Designing a nanobody against the UPF0102 protein FD163_1630

The target was FD163_1630, a UPF0102 family protein from Alphaproteobacteria.

Target sequence: MRSPRPRKSRQSAEKYGRFGEFAAAILLTLSGYQVLEWRKKTFMGELDLVARRGNFLVFVEVKVRKTLDEAQFAISVSQQKRIIKAASLYCHKRHWTQNFTWRYDVVAIAPWRFPRHIIDAFRPIN

Starting nanobody: EVQLVESGGGLVQAGGSLRLSCVASGITLKDQILAWYRQPPGNERDWVATIFLGITIYADSVKGRFTVSRDNAKNTLYLQMNSLEPEDTATYYCWDSMDDIWGQGTLVTVSS

A model of the two together, with the target as the first chain:
């Protein structure tokens, strides 16, 4: 649930999230991933980052919070379902993706802390 | 009032090069997270590259062939495109991600 905030504070949080996404993309690149998409819109939702390494095609959600633990656990079941649907649509349009193992990761970001990459953070039910 | 205007598109043969420009007015690009996107005919808009403070990231499909740069004195973002392929045919857009401002696009056509 989104808390009520002054307009100025909300705009700053949105811009801060954009820096977090850029930082996550750099982290993935330094970790040997090839970044394929950044802020990819689909009619089923937006994918923060799409990347690959080896046989894995990875859909990465970026969460920015006051602490890494808050960020790591910030993804709701509803958001997980939306990400999985958006990823499925992305892959159905791109035949080459069927040769990869799909994985759903989180990059947790907090001020003054090294980003935490949570591999295989959630999976589709069934 | 705030505008991003792309230019430099056109018809080029495969293997050729083009440099796209994105000139900003009403906003200063220096401290923005800026991106290039492209939309092939009849397809979705795809991410190409992002730049912030001289640090760049590229989509895998263009890495090694495309270079993003910025001229702060001219308030202009550039995309140098080399070794162009027919698959690079698209309308190219610059985007200020922090303020969510898009340019109108410039068409690049790569013939075989």
């Amino acid at each position: 649930m989104r808390s009520p905030r002054p307009r100025k504070s909300r705009q700053s949080a949105e811009k801060y999230g954009r820096f977090g996404e850029f930082a996550a993309a750099i982290l993935l690149t330094l970790s040997g991933y090839q970044v394929l998409e950044w802020r990819k819109k689909t009619f089923m939702g937006e994918l923060d980052l799409v990347a690959r390494r080896g046989n894995f095609l990875v859909f990465v959600e970026v969460k920015v919070r006051k602490t890494l633990d808050e960020a790591q656990f910030a993804i709701s079941v509803s958001q997980q379902k939306r990400i999985i649907k958006a990823a499925s649509l992305y892959c159905h349009k791109r035949h080459w993706t069927q040769n990869f193992t799909w994985r759903y990761d989180v990059v947790a970001i907090a001020p003054w802390r090294f980003p935490r990459h949570i591999i295989d953070a959630f999976r589709p039910i069934n | 009032e705030v505008q991003l205007v792309e230019s430099g598109g056109g018809l080029v043969q495969a293997g050729g090069s083009l440099r796209l420009s994105c000139v900003a007015s009403g906003i200063t690009l220096k401290d923005q997270i800026l991106a290039w996107y492209r939309q092939p005919p009849g397809n979705e808009r795809d991410w190409v590259a992002t730049i912030f403070l001289g640090i760049t990231i590229y989509a895998d499909s263009v890495k090694g062939r495309f270079t993003v740069s910025r001229d702060n004195a001219k308030n202009t973002l550039y995309l140098q495109m080399n070794s162009l392929e027919p698959e690079d045919t698209a309308t190219y857009y610059c985007w200020d991600s922090m303020d969510d401002i898009w340019g109108q696009g410039t068409l690049v056509t790569v013939s075989s």

The site combined a helical face, carrying K15, R18, F19, F22, A25, I26 and T29, with the stretch from V35 to K40, which is mostly strand and includes W38. The target's K93 and R94 added positive charge at one edge. The starting nanobody met the helix with its CDR loops and the strand largely with its framework. Positions are counted sequentially along each chain, not by an antibody numbering scheme. All structures and binding effects here were computed, and none was measured in a laboratory.

1. Changing I to D at position 55, in CDR2, was predicted to weaken binding greatly. The isoleucine had rested against the target's F22, and the mutant had no reliable pose. A charged carboxylate is probably a poor substitute for hydrocarbon beside an aromatic ring.

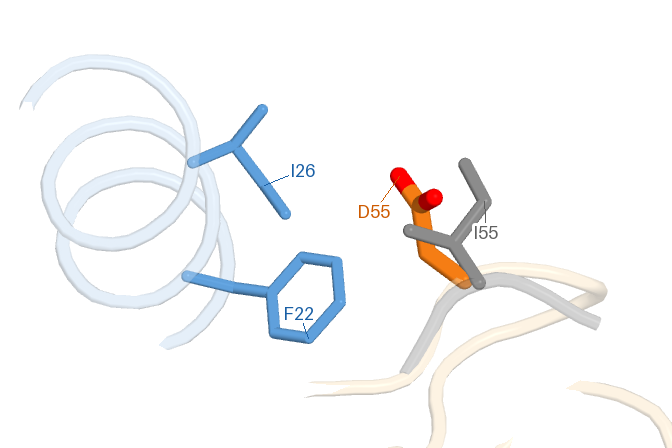
I to D at position 55, overlaid on the earlier pose near F22 and I26, with the old side chain gray, the new one orange and target residues blue. Here and below, any dashes link polar atoms that lie close in one sampled model; the text counts only contacts that most of the models share.

2. With T to D at position 50 and M to L at position 98, the design ranked far worse. The binder's T50 had touched the target's F22 and W38, while M98 in CDR3 had lain against K15 and F19. No dependable pose emerged. Charge between aromatic rings could be costly, but the two changes were not separated.

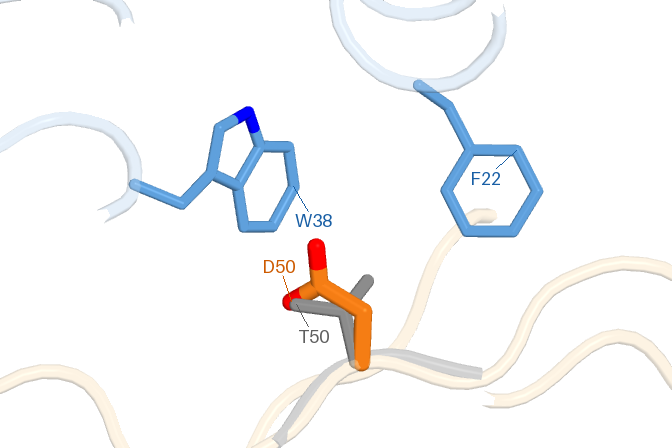
T to D at position 50, overlaid on the earlier pose beside the target's F22 and W38.

3. Changing I to L at position 33, in CDR1, made the modelled interaction stronger. Leucine met the same target residues, R18, F19 and F22, but it branches farther from the backbone and may have fitted them better. The binder's Y37 gained packing against W38, and W95 against R18, although the D46 salt bridge to R94 and the K63 hydrogen bond to Q34 disappeared. This became the best design so far.

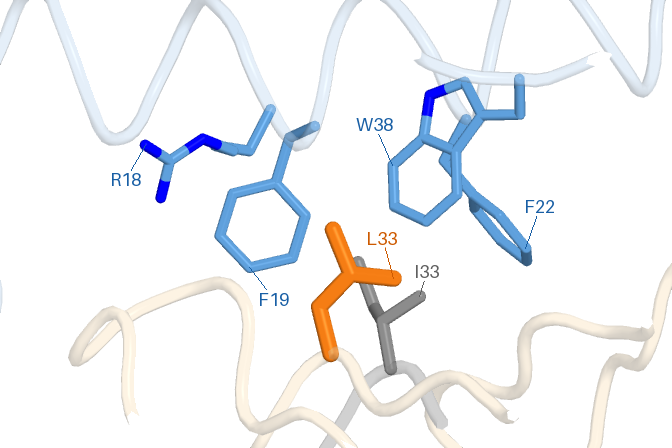
I to L at position 33, with the target's R18, F19, F22 and W38.

4. L to W at position 33, together with W to L at position 95, gave a much poorer predicted binder. The new W33 reached the target's W38 but let go of F19. In CDR3, W95 had covered R18, W38 and R39, whereas leucine only grazed R39. Crowding at one position and lost coverage at the other could both have contributed.

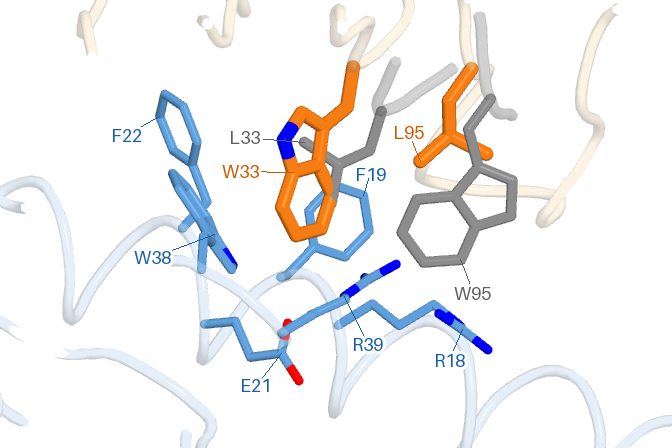
L to W at position 33 and W to L at position 95, among target residues including R18, F19, F22, W38 and R39.

5. The modelled interaction became far weaker with I to S at position 55 and M to Y at position 98. The old side chains had contacted the target's F22 and F19, respectively, and the mutant could not be placed with confidence. Like the earlier aspartate, serine removed nonpolar surface from position 55, though the bulky tyrosine may also have mattered.

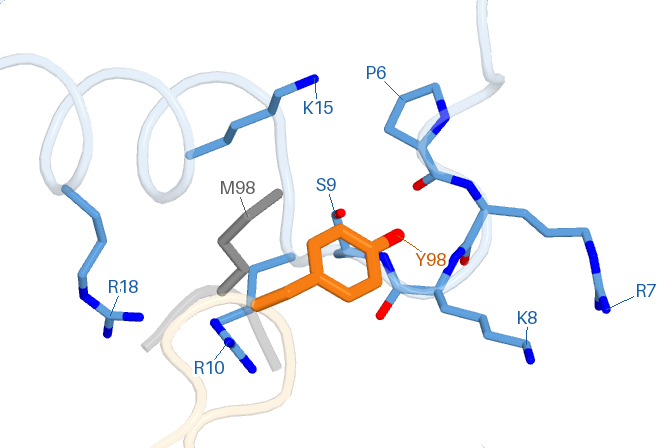
M to Y at position 98, overlaid on the earlier pose near target residues including R10, K15 and R18.

6. A mutant with L to K at position 33 and I to N at position 57 was expected to be a much weaker binder. Both changes put polar groups where hydrocarbon had met the target's F22, and lysine also brought positive charge toward R18. Either could have been unfavorable, but the pose was too uncertain to tell.

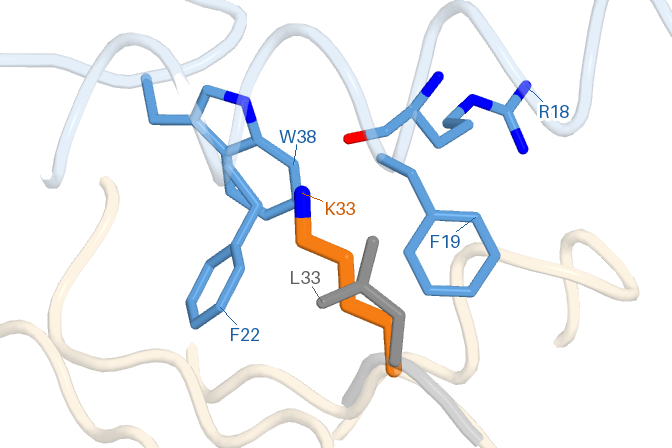
L to K at position 33, overlaid on the earlier pose with the target's R18, F19, F22 and W38.

7. Pairing F to Y at position 52 with S to A at position 97 ranked far worse. The binder's F52 had lain against F19 and F22, while tyrosine touched F22 and I26 instead. Alanine kept the backbone hydrogen bond to the target's R18, and the binder's A35 and Y37 lost their packing on W38. The added hydroxyl may have pushed the ring away from F19.

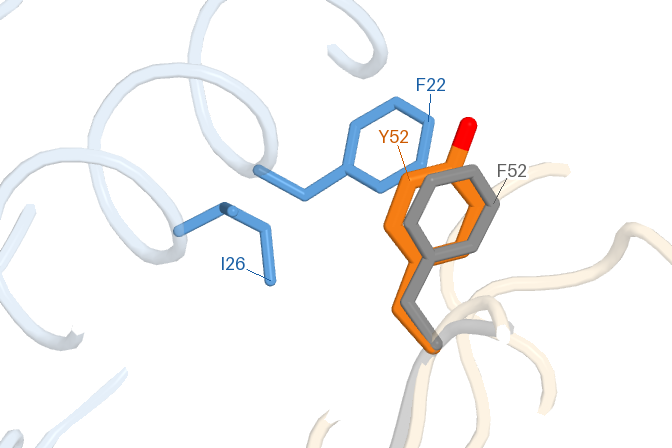
F to Y at position 52 beside the target's F22 and I26, with the old binder overlaid on the new pose.

8. A to P at position 59, combined with S to A at position 97, was predicted to strengthen binding. A59 had only brushed the target's V35 and L36, whereas proline settled against L36. A97 kept its backbone bond to R18, the binder's D100 gained a salt bridge to that arginine, and M98 reached K15. These gains apparently outweighed lost packing on W38 and the loss of D60's backbone bond to V35. Both changes were carried forward, and A97's presence here suggests that tyrosine was the main problem in the previous mutant.

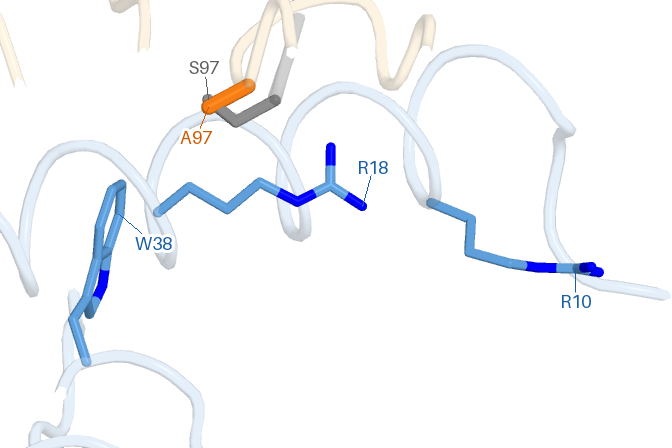
S to A at position 97, with the target's R10, R18 and W38.

9. G to S at position 54 and Y to P at position 58 produced a better predicted binder. Their own contacts did not explain this: position 54 still had no steady partner, and position 58 still only skimmed the target's V35. Both changes restrict the backbone and may have adjusted CDR2, since the binder's I57 now reached A25 and P59 reached T29. A35 also regained W38. This mutant became the best design so far.

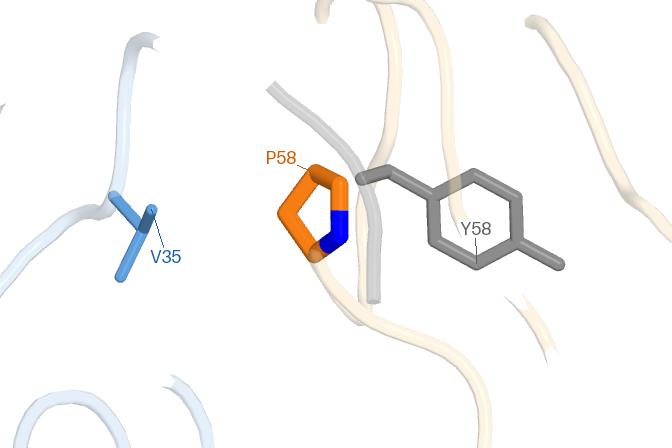
Y to P at position 58, near the target's V35.

10. Changing I to F at position 57 weakened the modelled interaction. Isoleucine had contacted the target's F22 and A25, while the larger ring spread over A25, I26, T29 and V35 but left F22. The binder's I55 also lost I26, and A35 lost W38. Wider reach apparently did not repay the disturbed fit.

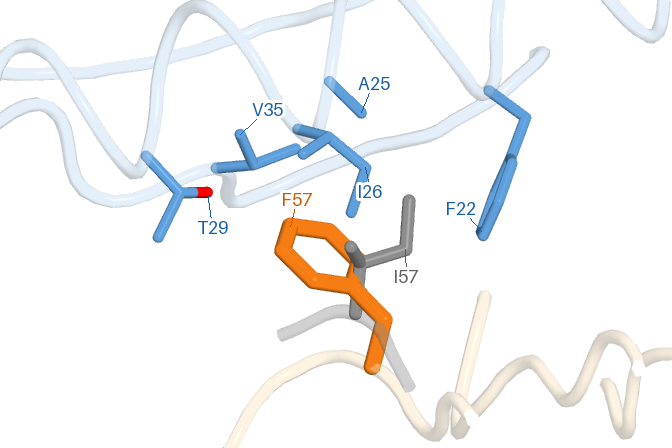
I to F at position 57, with the target's F22, A25, I26, T29 and V35.

11. With A to M at position 35, the nanobody was expected to be a far weaker binder. Methionine touched the target's W38, as alanine had, but the binder's L33 lost F19 and W38, and I55 lost I26. The longer side chain probably took up room needed for close packing.

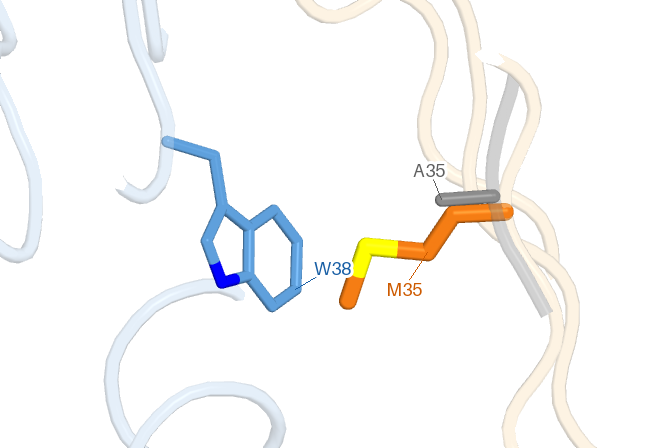
A to M at position 35, beside the target's W38.

12. F to I at position 52, along with D to E at position 100, ranked much worse. F52 had packed against the target's F19 and F22, and D100 had paired with R18. No trustworthy pose remained. Glutamate preserves the charge, so the missing ring is a plausible cause, though the longer acid could also have fitted poorly.

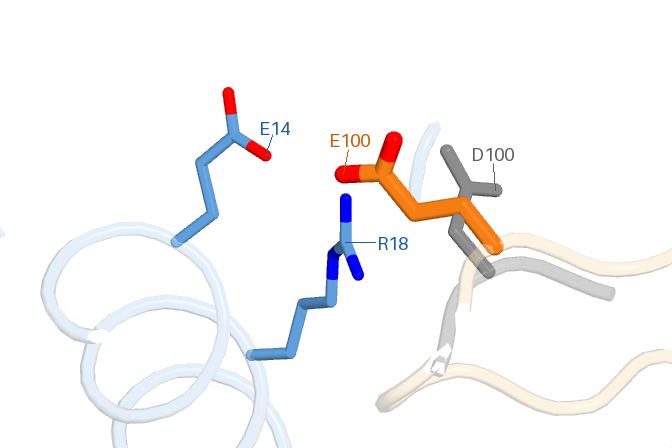
D to E at position 100, overlaid on the earlier pose near the target's E14 and R18.

13. Changing W to I at position 95 and A to I at position 97 was predicted to weaken binding. I95 made no lasting contact where tryptophan had covered the target's R18, W38 and R39. I97 only grazed the arginines and lacked the backbone bond to R18, which M98 now made. As with leucine earlier, a smaller residue at position 95 seemed unable to replace the broad ring, though neither was tested alone.

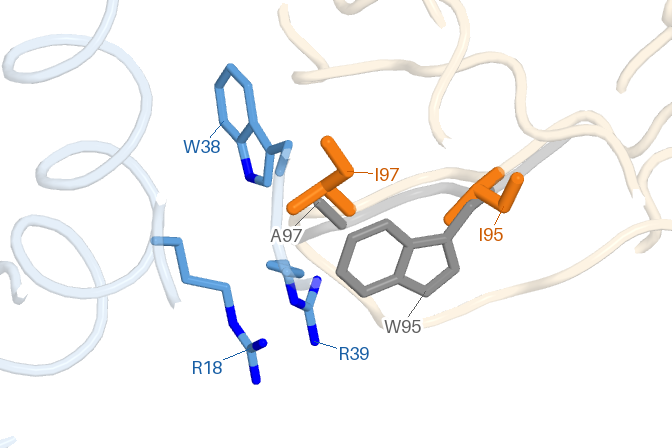
W to I at position 95 and A to I at position 97, with the target's R18, W38 and R39.

14. The combination of L to F at position 33 and D to N at position 99 made a far poorer predicted binder. Phenylalanine kept leucine's partners, but neutral asparagine could not preserve the salt bridge to the target's K15. The binder's D100 also lost R18, and A35 lost W38. Lost charge pairing is a plausible explanation, although the larger ring may have shifted the fit.

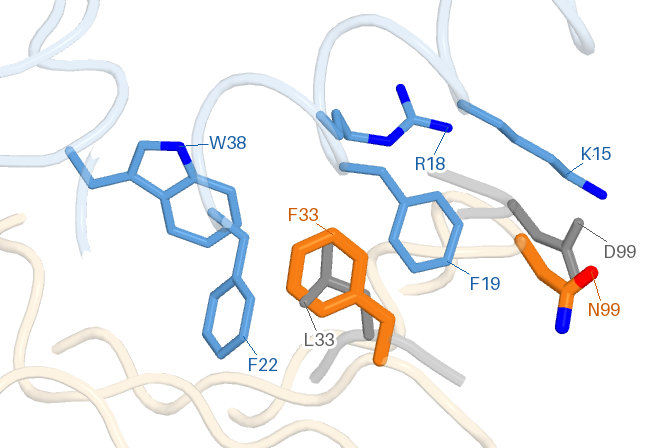
L to F at position 33 and D to N at position 99, with the target's K15, R18, F19, F22 and W38.

15. Changing I to W at position 51 made the modelled interaction much weaker. Isoleucine had made only marginal contact with the target's F22, so lost contacts hardly explain why the mutant had no reliable pose. Tryptophan may instead have disrupted the nanobody's own packing beneath CDR2.

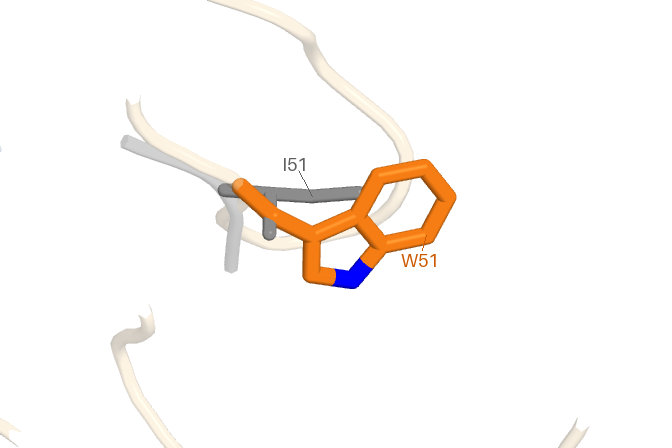
I to W at position 51, overlaid on the earlier pose, with no target residue close enough to draw.

16. T to S at position 50 and F to M at position 52 together ranked far worse. Both original residues had contacted the target's F22, with T50 also meeting W38 and F52 meeting F19. The mutant's placement was uncertain. Removing a methyl group and a rigid ring may have left this aromatic patch poorly covered.

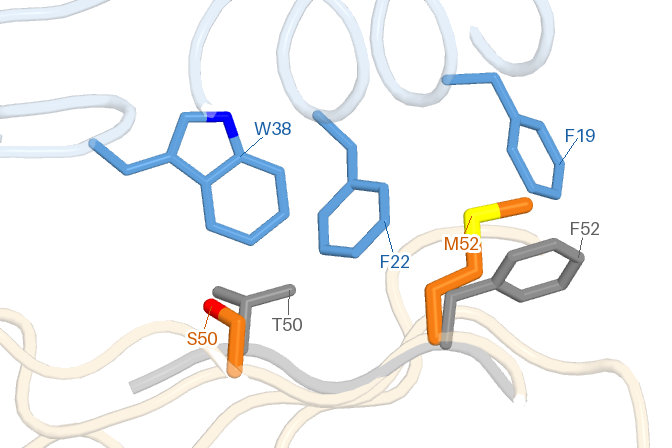
T to S at position 50 and F to M at position 52, overlaid on the earlier pose with the target's F19, F22 and W38.

17. After A to P at position 97, the design was expected to be a weaker binder. Proline kept the backbone bond to the target's R18 and added packing against R18 and W38. However, the binder's L33 lost both of those partners and A35 lost W38, suggesting that the ring displaced useful contacts.

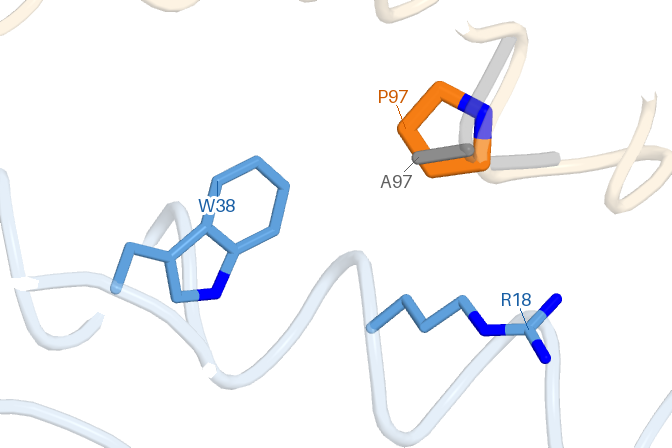
A to P at position 97, with the target's R18 and W38.

18. Changing T to R at position 50 was predicted to weaken binding sharply, and no convincing pose was found. Threonine had fitted against the target's F22 and W38. Arginine was probably too long and too polar for that space, consistent with the poor showing of the aspartate and serine mutants.

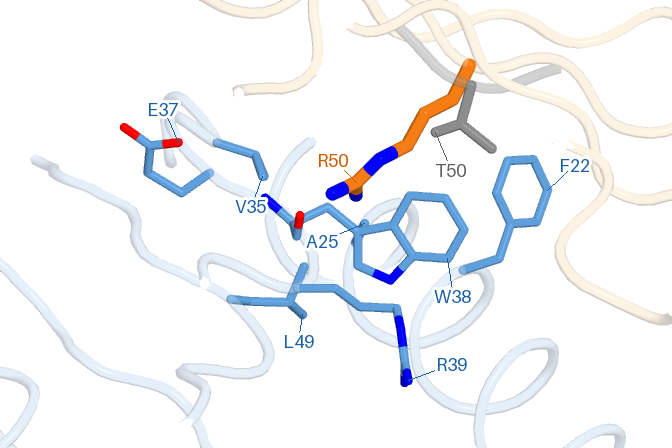
T to R at position 50, overlaid on the earlier pose among target residues including F22, E37 and W38.

19. F to I at position 52, this time with A to D at position 97, gave a much poorer predicted binder with no dependable pose. The mutant again lacked the ring that had met the target's F19 and F22. Aspartate might seem suited to nearby R18, but A97 had bonded to it through the backbone, and any benefit from the charge did not rescue the pair.

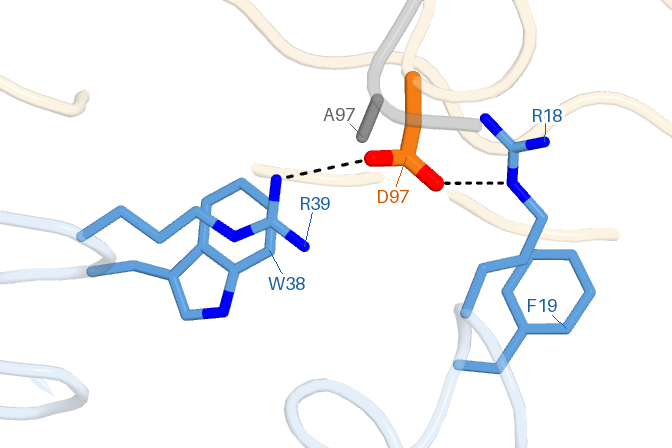
A to D at position 97, overlaid on the earlier pose with the target's R18, F19, W38 and R39.

The best design overall was mutant 9, which ranked far better than the start and had a confidently predicted interface. It carried I to L at position 33, G to S at 54, Y to P at 58, A to P at 59 and S to A at 97.

Final nanobody: EVQLVESGGGLVQAGGSLRLSCVASGITLKDQLLAWYRQPPGNERDWVATIFLSITIPPDSVKGRFTVSRDNAKNTLYLQMNSLEPEDTATYYCWDAMDDIWGQGTLVTVSS

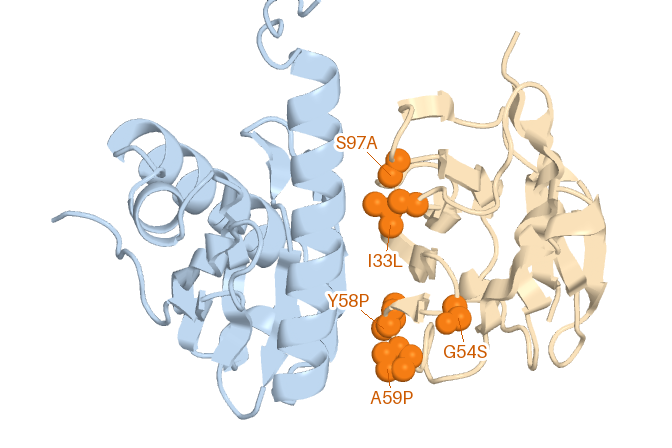
The final complex, with the target pale blue, the binder pale orange and side chains that differ from the start shown as orange spheres.

For this target, the predictions favor a closely fitted, largely nonpolar surface over F19, F22 and W38. On the binder, that means leucine at 33, a small alanine at 35, threonine at 50, phenylalanine at 52 and isoleucines at 55 and 57. They also favor a broad tryptophan at 95 against R18, W38 and R39, and a small residue at 97 whose backbone bonds to R18. Prolines at 58 and 59 and serine at 54 belonged to favored pairs, so their separate contributions remain unknown.

Around this core, the favored design placed acids against the target's positive charges: D99 with K15, D100 with R18, D46 with K40, and E44 with K40, K93 and R94. The framework's W47 lay along the strand, with Y37 and R45 hydrogen bonding to W38 and K40, although no framework contact was tested by a change.

The predictions argue against charge at positions 50 and 55, and against extra bulk at 35, 51, 57 and 97. With less certainty, because the changes came in pairs, they discourage replacing F52, W95 or D99, or putting lysine or an aromatic ring at 33. A larger side chain that reached more of the target often ranked worse when its neighbors lost their contacts.